Design review of an antibody Fv against Lactobacillus accessory gene regulator A

The starting design was an antibody Fv, modelled with its heavy and light chains both resting on accessory gene regulator A from Lactobacillus. The target sequence may represent just one domain of that protein. All structures and binding outcomes here were computed, and none was measured.

Target sequence: MKYTVIICDDDLAQASILALKLGIAAMMQPDEVKLEIGTIAQNADKVLNYLHDHPLDGGIYFLDIELSDNQDDTNGVDLAEKIKQLDSRVQIVFVTAYNEYMELTYQRRIGSIDYINKNNPDLQQRLNETVRDAVDNLSKANFSKKMTLSYRLGRIIRNVNIYYISTTRAPHNA

Starting design: VH: EVKLVESGGGLVKPGGSLKLSCTASGITISKYGMSWVRQIPEKRLEWVASIFPTGRTNYPDSVKGRFTISRDNVRNILYLQMSSLRSEDTALYYCARRGKRDYWGQGTLVTVSS VL: DIVMTQAAFSNPVTLGTSASISCRSTKSLVDKDGVQELYWYLQKPGQSPQLLIYQASNRASGVPDRFSSSGSGTDFTLRISRVEAEDVGVYYCAQGLNGLETFGGGTKLEIK

The predicted pose of the binder on its target:
């Protein structure tokens, strides 16, 4: 089974490090599972252009939230909303330095499967688990009842409680 | 090109009120954490208010209950409503977009003096 | 309350040599996710503060690699290799735990 991964981060060095870590996470999967990088995008338009040229039914998207601020001012949450209109089985993972956007992802009803601070010292372990969860979701005819309900319930309740305390500050405020 | 321009500073008596504005261009302020930070020249910086994309706000105890951060998302303007002003509130007040790309205005001077 | 402590002055440095600026907090800056909420700012003469380092070790966008930060918990050091004339100013550390922000008193870097 091949699964397409898309990375969006305007810092290409950080995007490259994430791609390397996702390669390691892929090796933790059963041998029949293959992850393939579709694109490493530095802005939202490159992701959307990729999807227009290569429509996906269940891509795995690793998005930073603070992207370029010199054009459309599209952030990673805005991008996630647009991706959901193009990929009905989308697996969204936010990988960002800032926890304060987590509440916004719930208000906008993104339904991401994880929200990971990229400076977390356990980042590799978090990525291993998130990749496993994304592959499990996509390998089923329906999302697991837990994961589908977690999108709907977690948008409103569970993840807001977990991250609410830590997302009330900006990084350079913090 | 991001630009933040503060205005509304001036001289005010203790116990008075003042509303600061920060006009933003080149960014959409509702998408980022925005803050007010004050400084007596060549003295310590002091954070005084933040507003997050969700509309959530936060303040230090020194100004809580006296200062209110708000924004007009249509006009792209950040505000700081200050009340019950004290002489220790005298400072240069910066408007800032916070994040991995940090942007600060030039500041507007507030003087609280009898 | 968390107090951030810096010496008010560094020794004047010769252009092209290294400088180090220390910062101490009264409390560990490691948050519940294991992230160190320490930040470094530079305020050049007559300018607004600018972010140099976020979350203890990450350079902000556009900051040269001659700036680096080390330390953990309560003790942190900003290191500037090959100091340039444009590095003159006041360096502030700041903590950001629990939705609060506290700046140190600043350390003035001077060129001899």
């Amino acid at each position: 089974m091949k699964y397409t991964v898309i990375i969006c981060d305007d810092d290409l060095a950080q995007a490259s490090i994430l791609a390397l870590k996702l390669g390691i996470a892929a090796m933790m999967q059963p041998d029949e599972v293959k992850l393939e990088i579709g694109t490493i995008a530095q802005n939202a338009d490159k992701v959307l252009n990729y999807l227009h040229d290569h429509p996906l039914d269940g891509g795995i998207y690793f998005l930073d939230i603070e992207l370029s601020d010199n054009q459309d001012d599209t952030n990673g949450v805005d991008l996630a909303e647009k991706i959901k209109q193009l990929d009905s089985r989308v697996q969204i993972v936010f990988v960002t330095a800032y926890n304060e956007y987590m509440e916004l992802t719930y208000q906008r009803r993104i339904g991401s499967i994880d929200y990971i601070n990229k400076n977390n010292p356990d980042l590799q372990q978090r990525l291993n688990e998130t990749v496993r969860d994304a592959v499990d979701n996509l390998s089923k005819a329906n999302f697991s009842k837990k994961m589908t309900l977690s999108y709907r319930l977690g948008r409103i309740i569970r993840n807001v409680n977990i991250y609410y305390i830590s997302t009330t500050r900006a990084p350079h405020n913090a | 090109e991001v630009k933040l321009v503060e205005s509304g500073g001036g001289l005010v008596k203790p116990g008075g009120s003042l509303k600061l504005s920060c006009t933003a261009s080149g960014i959409t302020i509702s998408k980022y954490g925005m803050s007010w930070v004050r400084q007596i020249p060549e003295k310590r910086l002091e954070w005084v208010a933040s507003i997050f994309p969700t509309g959530r706000t936060n303040y230090p105890d020194s100004v809580k209950g006296r200062f209110t951060i708000s924004r007009d998302n249509v006009r792209n303007i950040l505000y700081l409503q200050m009340s019950s002003l004290r002489s220790e509130d005298t400072a240069l007040y910066y408007c800032a977009r916070r994040g991995k790309r940090d942007y600060w205005g030039q500041g507007t001077l507030v003087t609280v003096s009898s | 309350d968390i107090v951030m402590t810096q010496a008010a002055f560094s020794n004047p440095v010769t252009l092209g040599t290294s400088a180090s600026i220390s910062c101490r907090s009264t409390k560990s800056l490691v948050d519940k996710d294991g992230v160190q909420e320490l930040y470094w700012y530079l305020q050049k003469p007559g300018q607004s503060p600018q972010l140099l380092i976020y979350q203890a070790s990450n350079r902000a966008s556009g900051v040269p690699d001659r700036f680096s930060s080390s330390g953990s918990g309560t003790d942190f050091t900003l290191r500037i290799s090959r100091v340039e004339a444009e590095d003159v100013g006041v360096y502030y550390c700041a903590q950001g735990l629990n939705g609060l922000e506290t700046f140190g008193g600043g350390t003035k870097l001077e060129i001899k």

Residues are numbered sequentially along each chain, not by an antibody convention. Heavy-chain K100, in CDR-H3, formed salt bridges with target D9, D10 and D64 and packed against E66 and Y98. CDR-H1 met target D73 and D78, while CDR-H2 lay along the helix running from E100 to Q107. The light chain reached target Q14, A97, N99, N117, N119 and N120. Each step mutated the best design so far, called the parent sequence, and was compared with it.

Step 1 was heavy-chain R101N, at a CDR-H3 arginine that only grazed target E66 and S68. With R101N, the binder was predicted to bind less avidly, and the mutation was dropped. The asparagine brushed target D10 and E66. Heavy-chain G99 lost its backbone hydrogen bond to target Y98, while heavy-chain F52 and N58 gained contacts near the target's C-terminus. The arginine's charge probably helped beside this acidic patch even without a salt bridge.

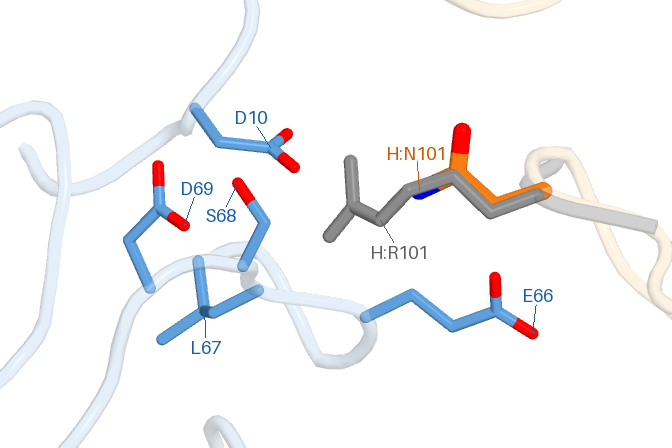
Heavy-chain R101N near target D10, E66 and S68, with the old side chain in gray, the new one in orange and target residues in blue. Throughout, dashed lines are the polar contacts of just the one model drawn; the text counts only contacts that most of the models share.

Step 2 was light-chain D33L in CDR-L1, where the aspartate hydrogen-bonded to target N99 and, through its backbone, to N120. From what the model predicted, D33L likely diminished binding greatly, and it was discarded. No reliable pose emerged. A hydrophobic leucine may have been a poor fit among these polar amides.

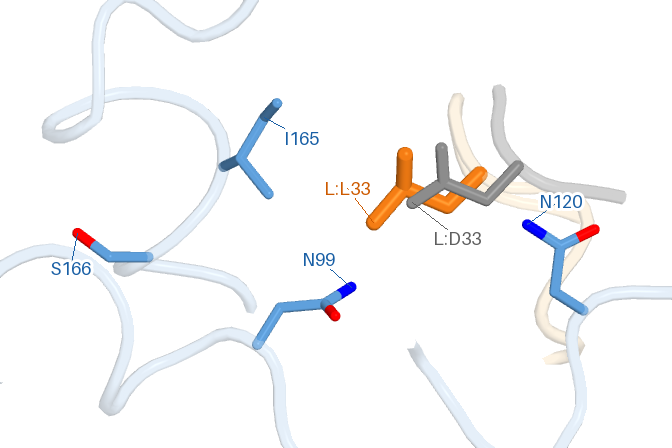
Light-chain D33L with target N99 and N120.

Step 3 was light-chain E37D, shortening a CDR-L1 glutamate that scarcely reached target P171. The binder bearing E37D performed much like the parent sequence in the prediction, so the parent stayed. The pose shifted and the aspartate found no lasting contact, suggesting that the glutamate's reach had added little.

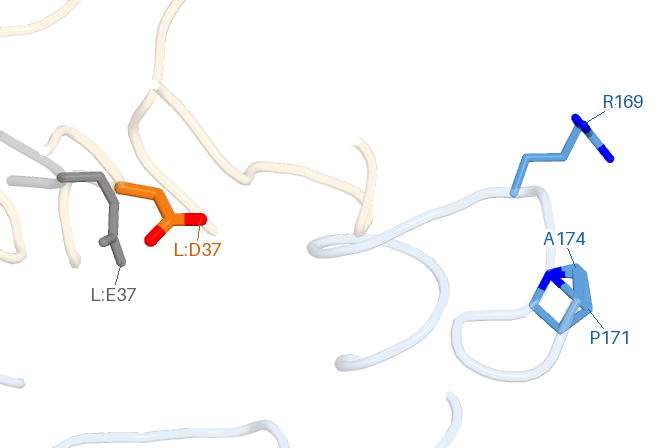
Light-chain E37D near target R169, P171 and A174.

Step 4 was heavy-chain R97S, removing a CDR-H3 arginine that formed a salt bridge with target E66. The predicted effect was a probable severe impairment, and the mutation was rejected. The complex could not be placed with confidence. Serine gave up both positive charge near the acidic patch and bulk that may have supported the loop.

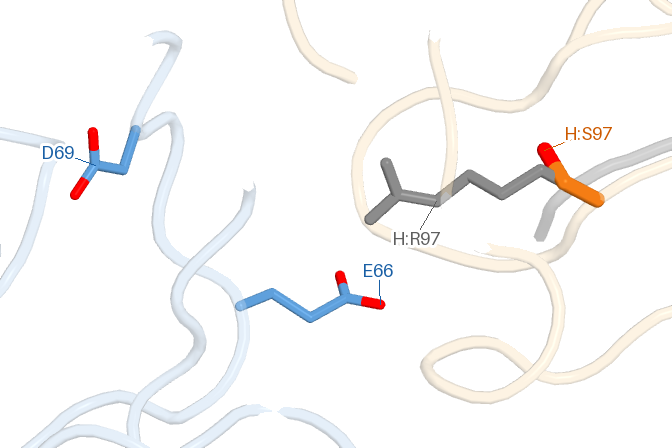
Heavy-chain R97S with target E66 and D69.

Step 5 combined heavy-chain Y32P and R98D. Y32, in CDR-H1, hydrogen-bonded to and packed against target D73, and R98, in CDR-H3, rested on target N173. With both mutations, the binder was expected to bind far less avidly, and the pair was set aside. There was no dependable pose to inspect. Reversing a charge near an acidic surface and removing an aromatic contact were both plausible costs, but this step could not separate them.

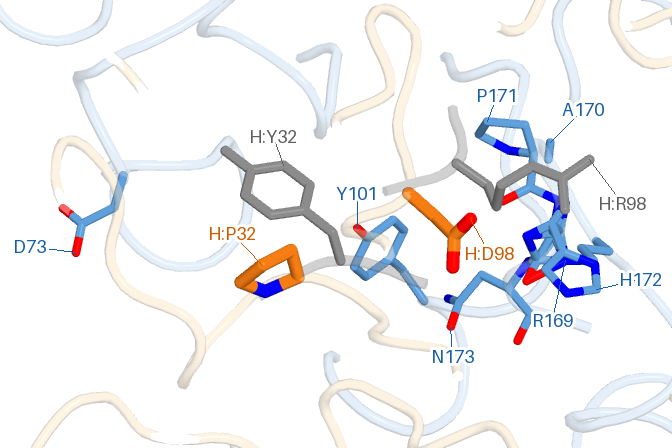
Heavy-chain Y32P and R98D near target D73, Y101 and N173.

Step 6 paired heavy-chain F52Y and P53L in CDR-H2. F52 lay against target E100, and P53 against Y101 and L104. According to the prediction, the pair likely weakened binding sharply, so neither was kept. The binding pose became uncertain. Both side chains grew and the proline's backbone restraint was lost, which may have spoiled the fit against the helix, although neither mutation could be blamed individually.

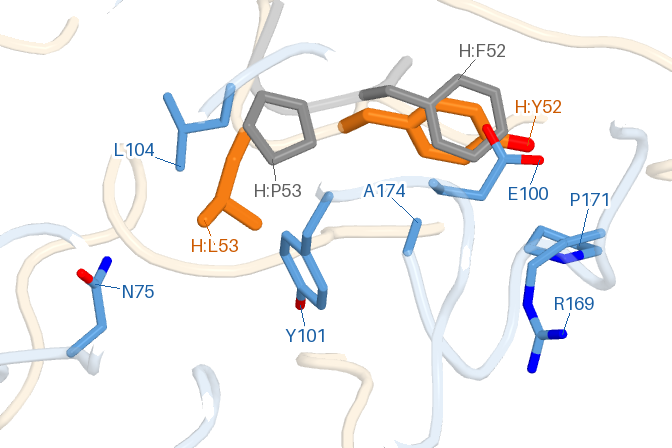
Heavy-chain F52Y and P53L with target E100, Y101 and L104.

Step 7 was heavy-chain Y103L, at a CDR-H3 position with no consistent target contact. The binder bearing Y103L was predicted to match the parent sequence, which was retained. The leucine also stayed clear of the target. The salt bridge from heavy-chain R97 to target E66 disappeared, as did the bond from heavy-chain G99 to target Y98. Neither seemed essential, so R97 may have mattered for more than its salt bridge.

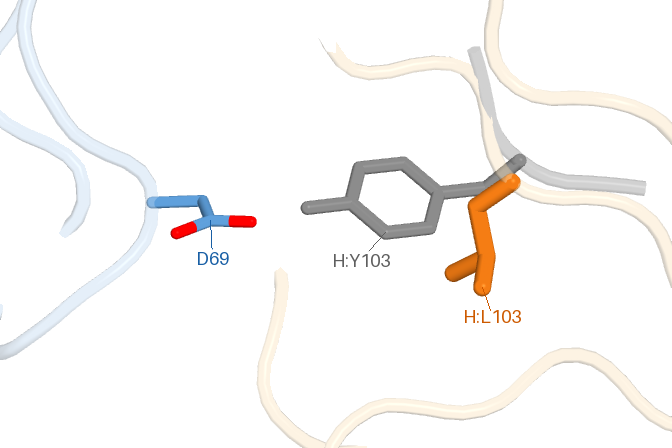
Heavy-chain Y103L near target D69.

Step 8 was heavy-chain R101E, reversing the charge of the arginine that skimmed target E66 and S68. The computed verdict was a probable large impairment, and the mutation was not adopted. No trustworthy pose was found. A glutamate would likely be repelled by target D10, E66 and D69, consistent with its faring worse than neutral asparagine.

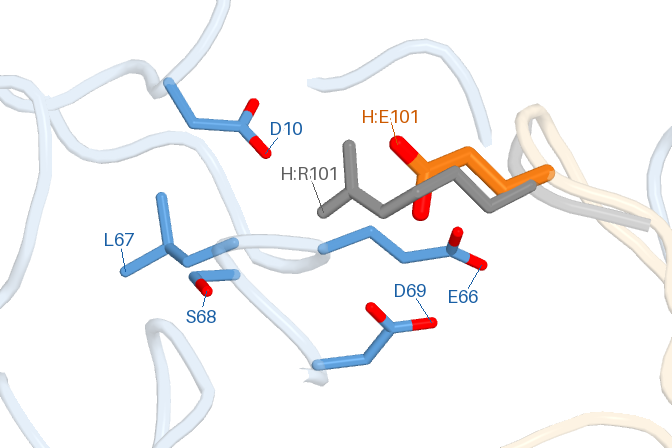
Heavy-chain R101E laid onto the earlier design's pose, with target D10, E66, S68 and D69.

Step 9 was heavy-chain Y32V, replacing the tyrosine that packed against and hydrogen-bonded to target D73. With Y32V, the binder was predicted to bind much less avidly, so the parent sequence stood. The model settled on no convincing pose. This parent may have relied on the tyrosine's contact, or valine may have distorted the loop; the contacts did not decide between these explanations.

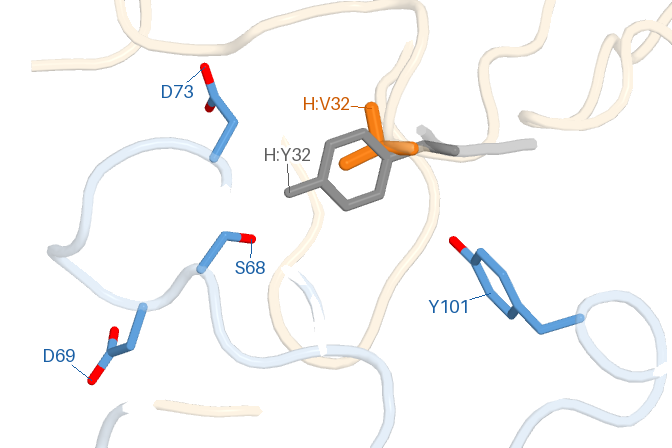
Heavy-chain Y32V near target D73 and Y101.

Step 10 combined heavy-chain T54H and light-chain G99W. T54, in CDR-H2, sat against target E103, L104 and Q107, while G99, in CDR-L3, just reached target R169. From the computed estimate, the pair likely reduced binding heavily, and it was abandoned. The variant lacked a credible pose. Either new ring could have crowded a space that suited a small residue.

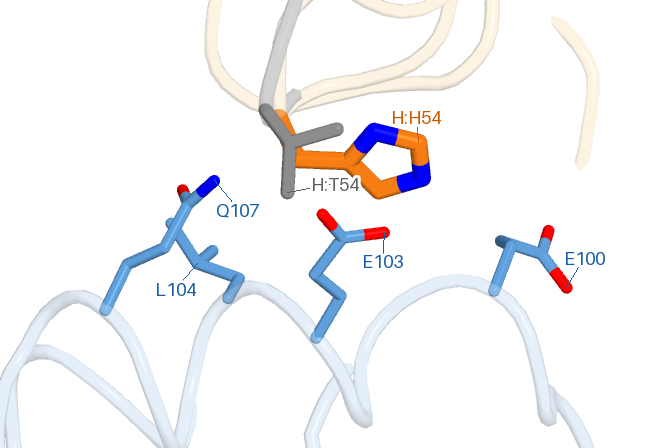
Heavy-chain T54H with target E100, E103, L104 and Q107.

Step 11 combined light-chain E37Y and Y54D. E37 made only glancing contact with target P171, and Y54, a framework residue, hydrogen-bonded to target Q14 and packed against A97. The binder bearing both mutations outperformed the parent sequence in the prediction and replaced it. In a shifted pose, light-chain Y37 hydrogen-bonded to target N99, and light-chain D54 both packed against and hydrogen-bonded to target Y98. Heavy-chain G99 and light-chain D33 lost their respective bonds to target Y98 and N99. The new side chains may have served those partners better, but the credit belonged to the pair.

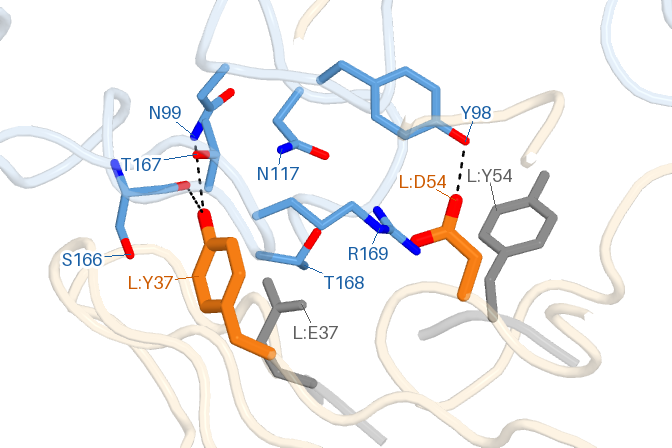
Light-chain E37Y and Y54D with target Y98, N99 and N117.

Step 12 was light-chain L97D, at a CDR-L3 leucine with no persistent target contact. The prediction for L97D was a probable wash, and it was not carried forward. The pose moved, but the aspartate likewise engaged nothing steadily. The position was probably too remote for its charge to matter.

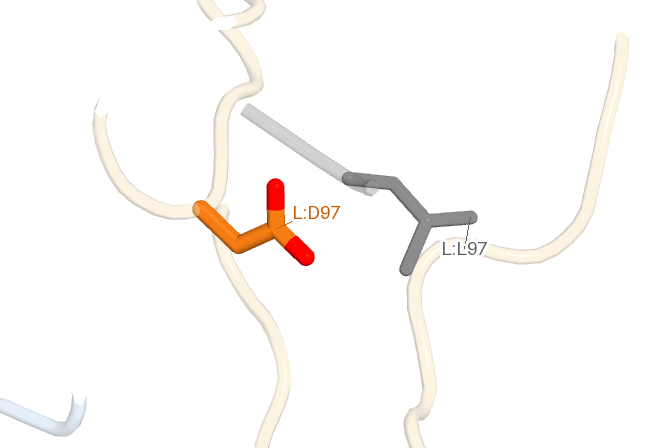
Light-chain L97D, with the old binder laid onto the new pose and no target residue close enough to draw.

Step 13 was heavy-chain G33R, at a CDR-H1 glycine that had no regular contact with the target. With G33R, the binder was expected to bind far more avidly, and this variant became the parent sequence. The arginine packed against target E100 and formed a salt bridge with it. The pose shifted, and heavy-chain R56 came to rest on target E103. A long, positive side chain probably supplied the charge partner that E100 had lacked when heavy-chain F52 merely packed against it.

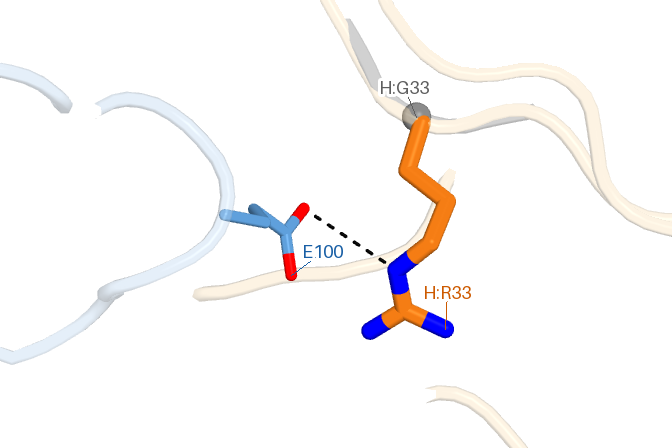
Heavy-chain G33R with target E100.

Step 14 was light-chain G34R, at a CDR-L1 glycine that lightly touched target P121. By the model's prediction, G34R likely had no real effect on binding, and it was left out. Yet the arginine packed against target P121 and formed a salt bridge with D122. Heavy-chain R101 also gained a hydrogen bond to target S68, and light-chain D33 regained its bond to target N99. These contacts did not explain the flat result, though a salt bridge at an exposed edge may earn little.

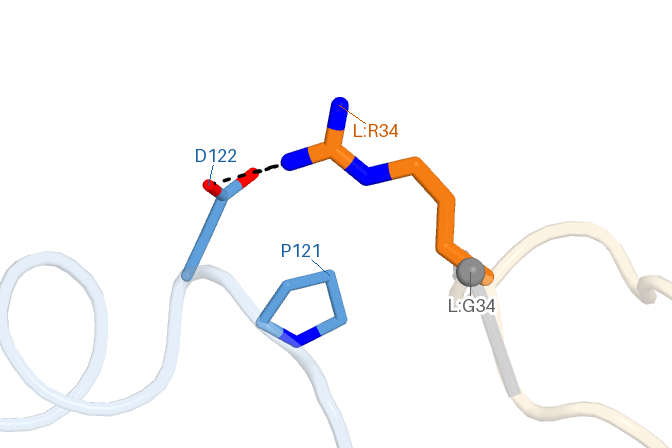
Light-chain G34R with target P121 and D122.

Step 15 was heavy-chain Y32P on its own, removing the tyrosine's hydrogen bond and packing with target D73. The binder bearing Y32P was predicted to outperform the parent sequence and took its place. The proline only brushed target Y101. Heavy-chain K31 lost its bond to the backbone of target D73, and heavy-chain K100 lost its hydrogen bonds with target E66, so the contacts did not account for the gain. Proline may have stiffened CDR-H1 in a shape that suited the neighboring R33. Because the parent had changed since step 5, this result did not prove that R98D caused the loss there.

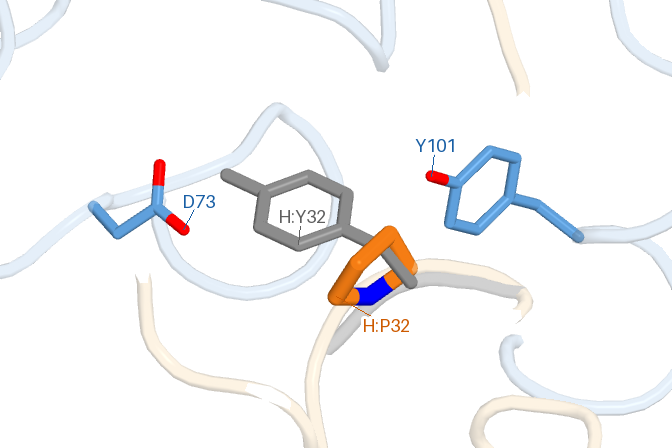
Heavy-chain Y32P near target D73 and Y101.

Step 16 was heavy-chain R101S, at the arginine still in faint contact with target E66 and S68. The modelled outcome was a probable impairment, and the arginine was kept. The serine barely reached target E66. Together with the asparagine and glutamate variants, this suggested that positive charge was useful here even without close contact.

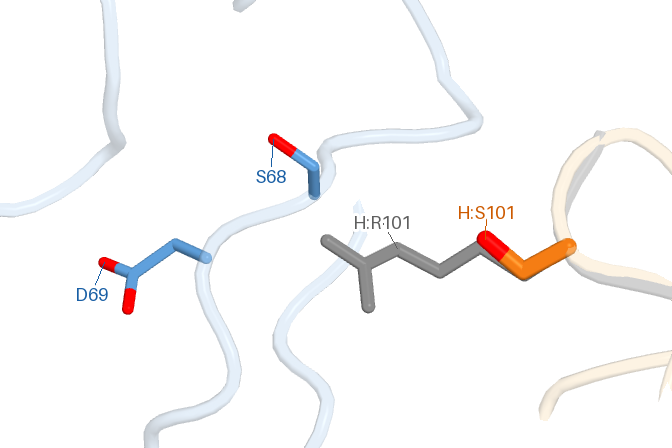
Heavy-chain R101S near target S68 and D69.

The best design overall came from step 15 and carried heavy-chain Y32P and G33R with light-chain E37Y and Y54D. Its interface was modelled with confidence, and its predicted binding was far better than that of the starting design.

Final design: VH: EVKLVESGGGLVKPGGSLKLSCTASGITISKPRMSWVRQIPEKRLEWVASIFPTGRTNYPDSVKGRFTISRDNVRNILYLQMSSLRSEDTALYYCARRGKRDYWGQGTLVTVSS VL: DIVMTQAAFSNPVTLGTSASISCRSTKSLVDKDGVQYLYWYLQKPGQSPQLLIDQASNRASGVPDRFSSSGSGTDFTLRISRVEAEDVGVYYCAQGLNGLETFGGGTKLEIK

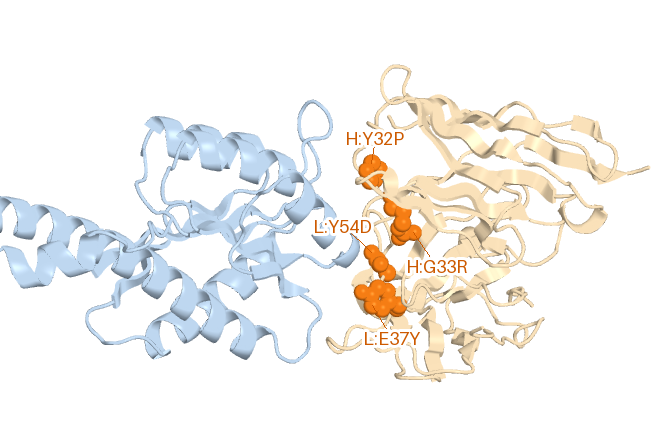
The whole final complex, with the target in pale blue, the binder in pale orange and the side chains that differ from the start as orange spheres.

The predictions favored a positively charged heavy chain facing the target's acidic residues. The clearest single gain came from heavy-chain R33 against target E100. In the final model, heavy-chain K100 paired with target D10 and D64, R97 with E66, K31 with D78 and R56 with E103. Heavy-chain R101 was also preferred to every replacement tried. Against the target helix, the predictions supported keeping aromatic F52 and compact P53 and T54 in the heavy chain, although larger residues there were tested only in pairs. Proline at heavy-chain position 32 was favored in a parent that already held R33.

On the light chain, the predictions favored hydrogen-bonding side chains, with Y37 and D54 together engaging target N99 and Y98. Light-chain Q55 bonded to target A97 and N119, and light-chain V35 packed against target N117 and N119. The models argued against removing or reversing positive charge in CDR-H3, putting leucine at light-chain position 33, or putting valine at heavy-chain position 32. An added salt bridge to target D122, at the edge of the site, brought no predicted benefit.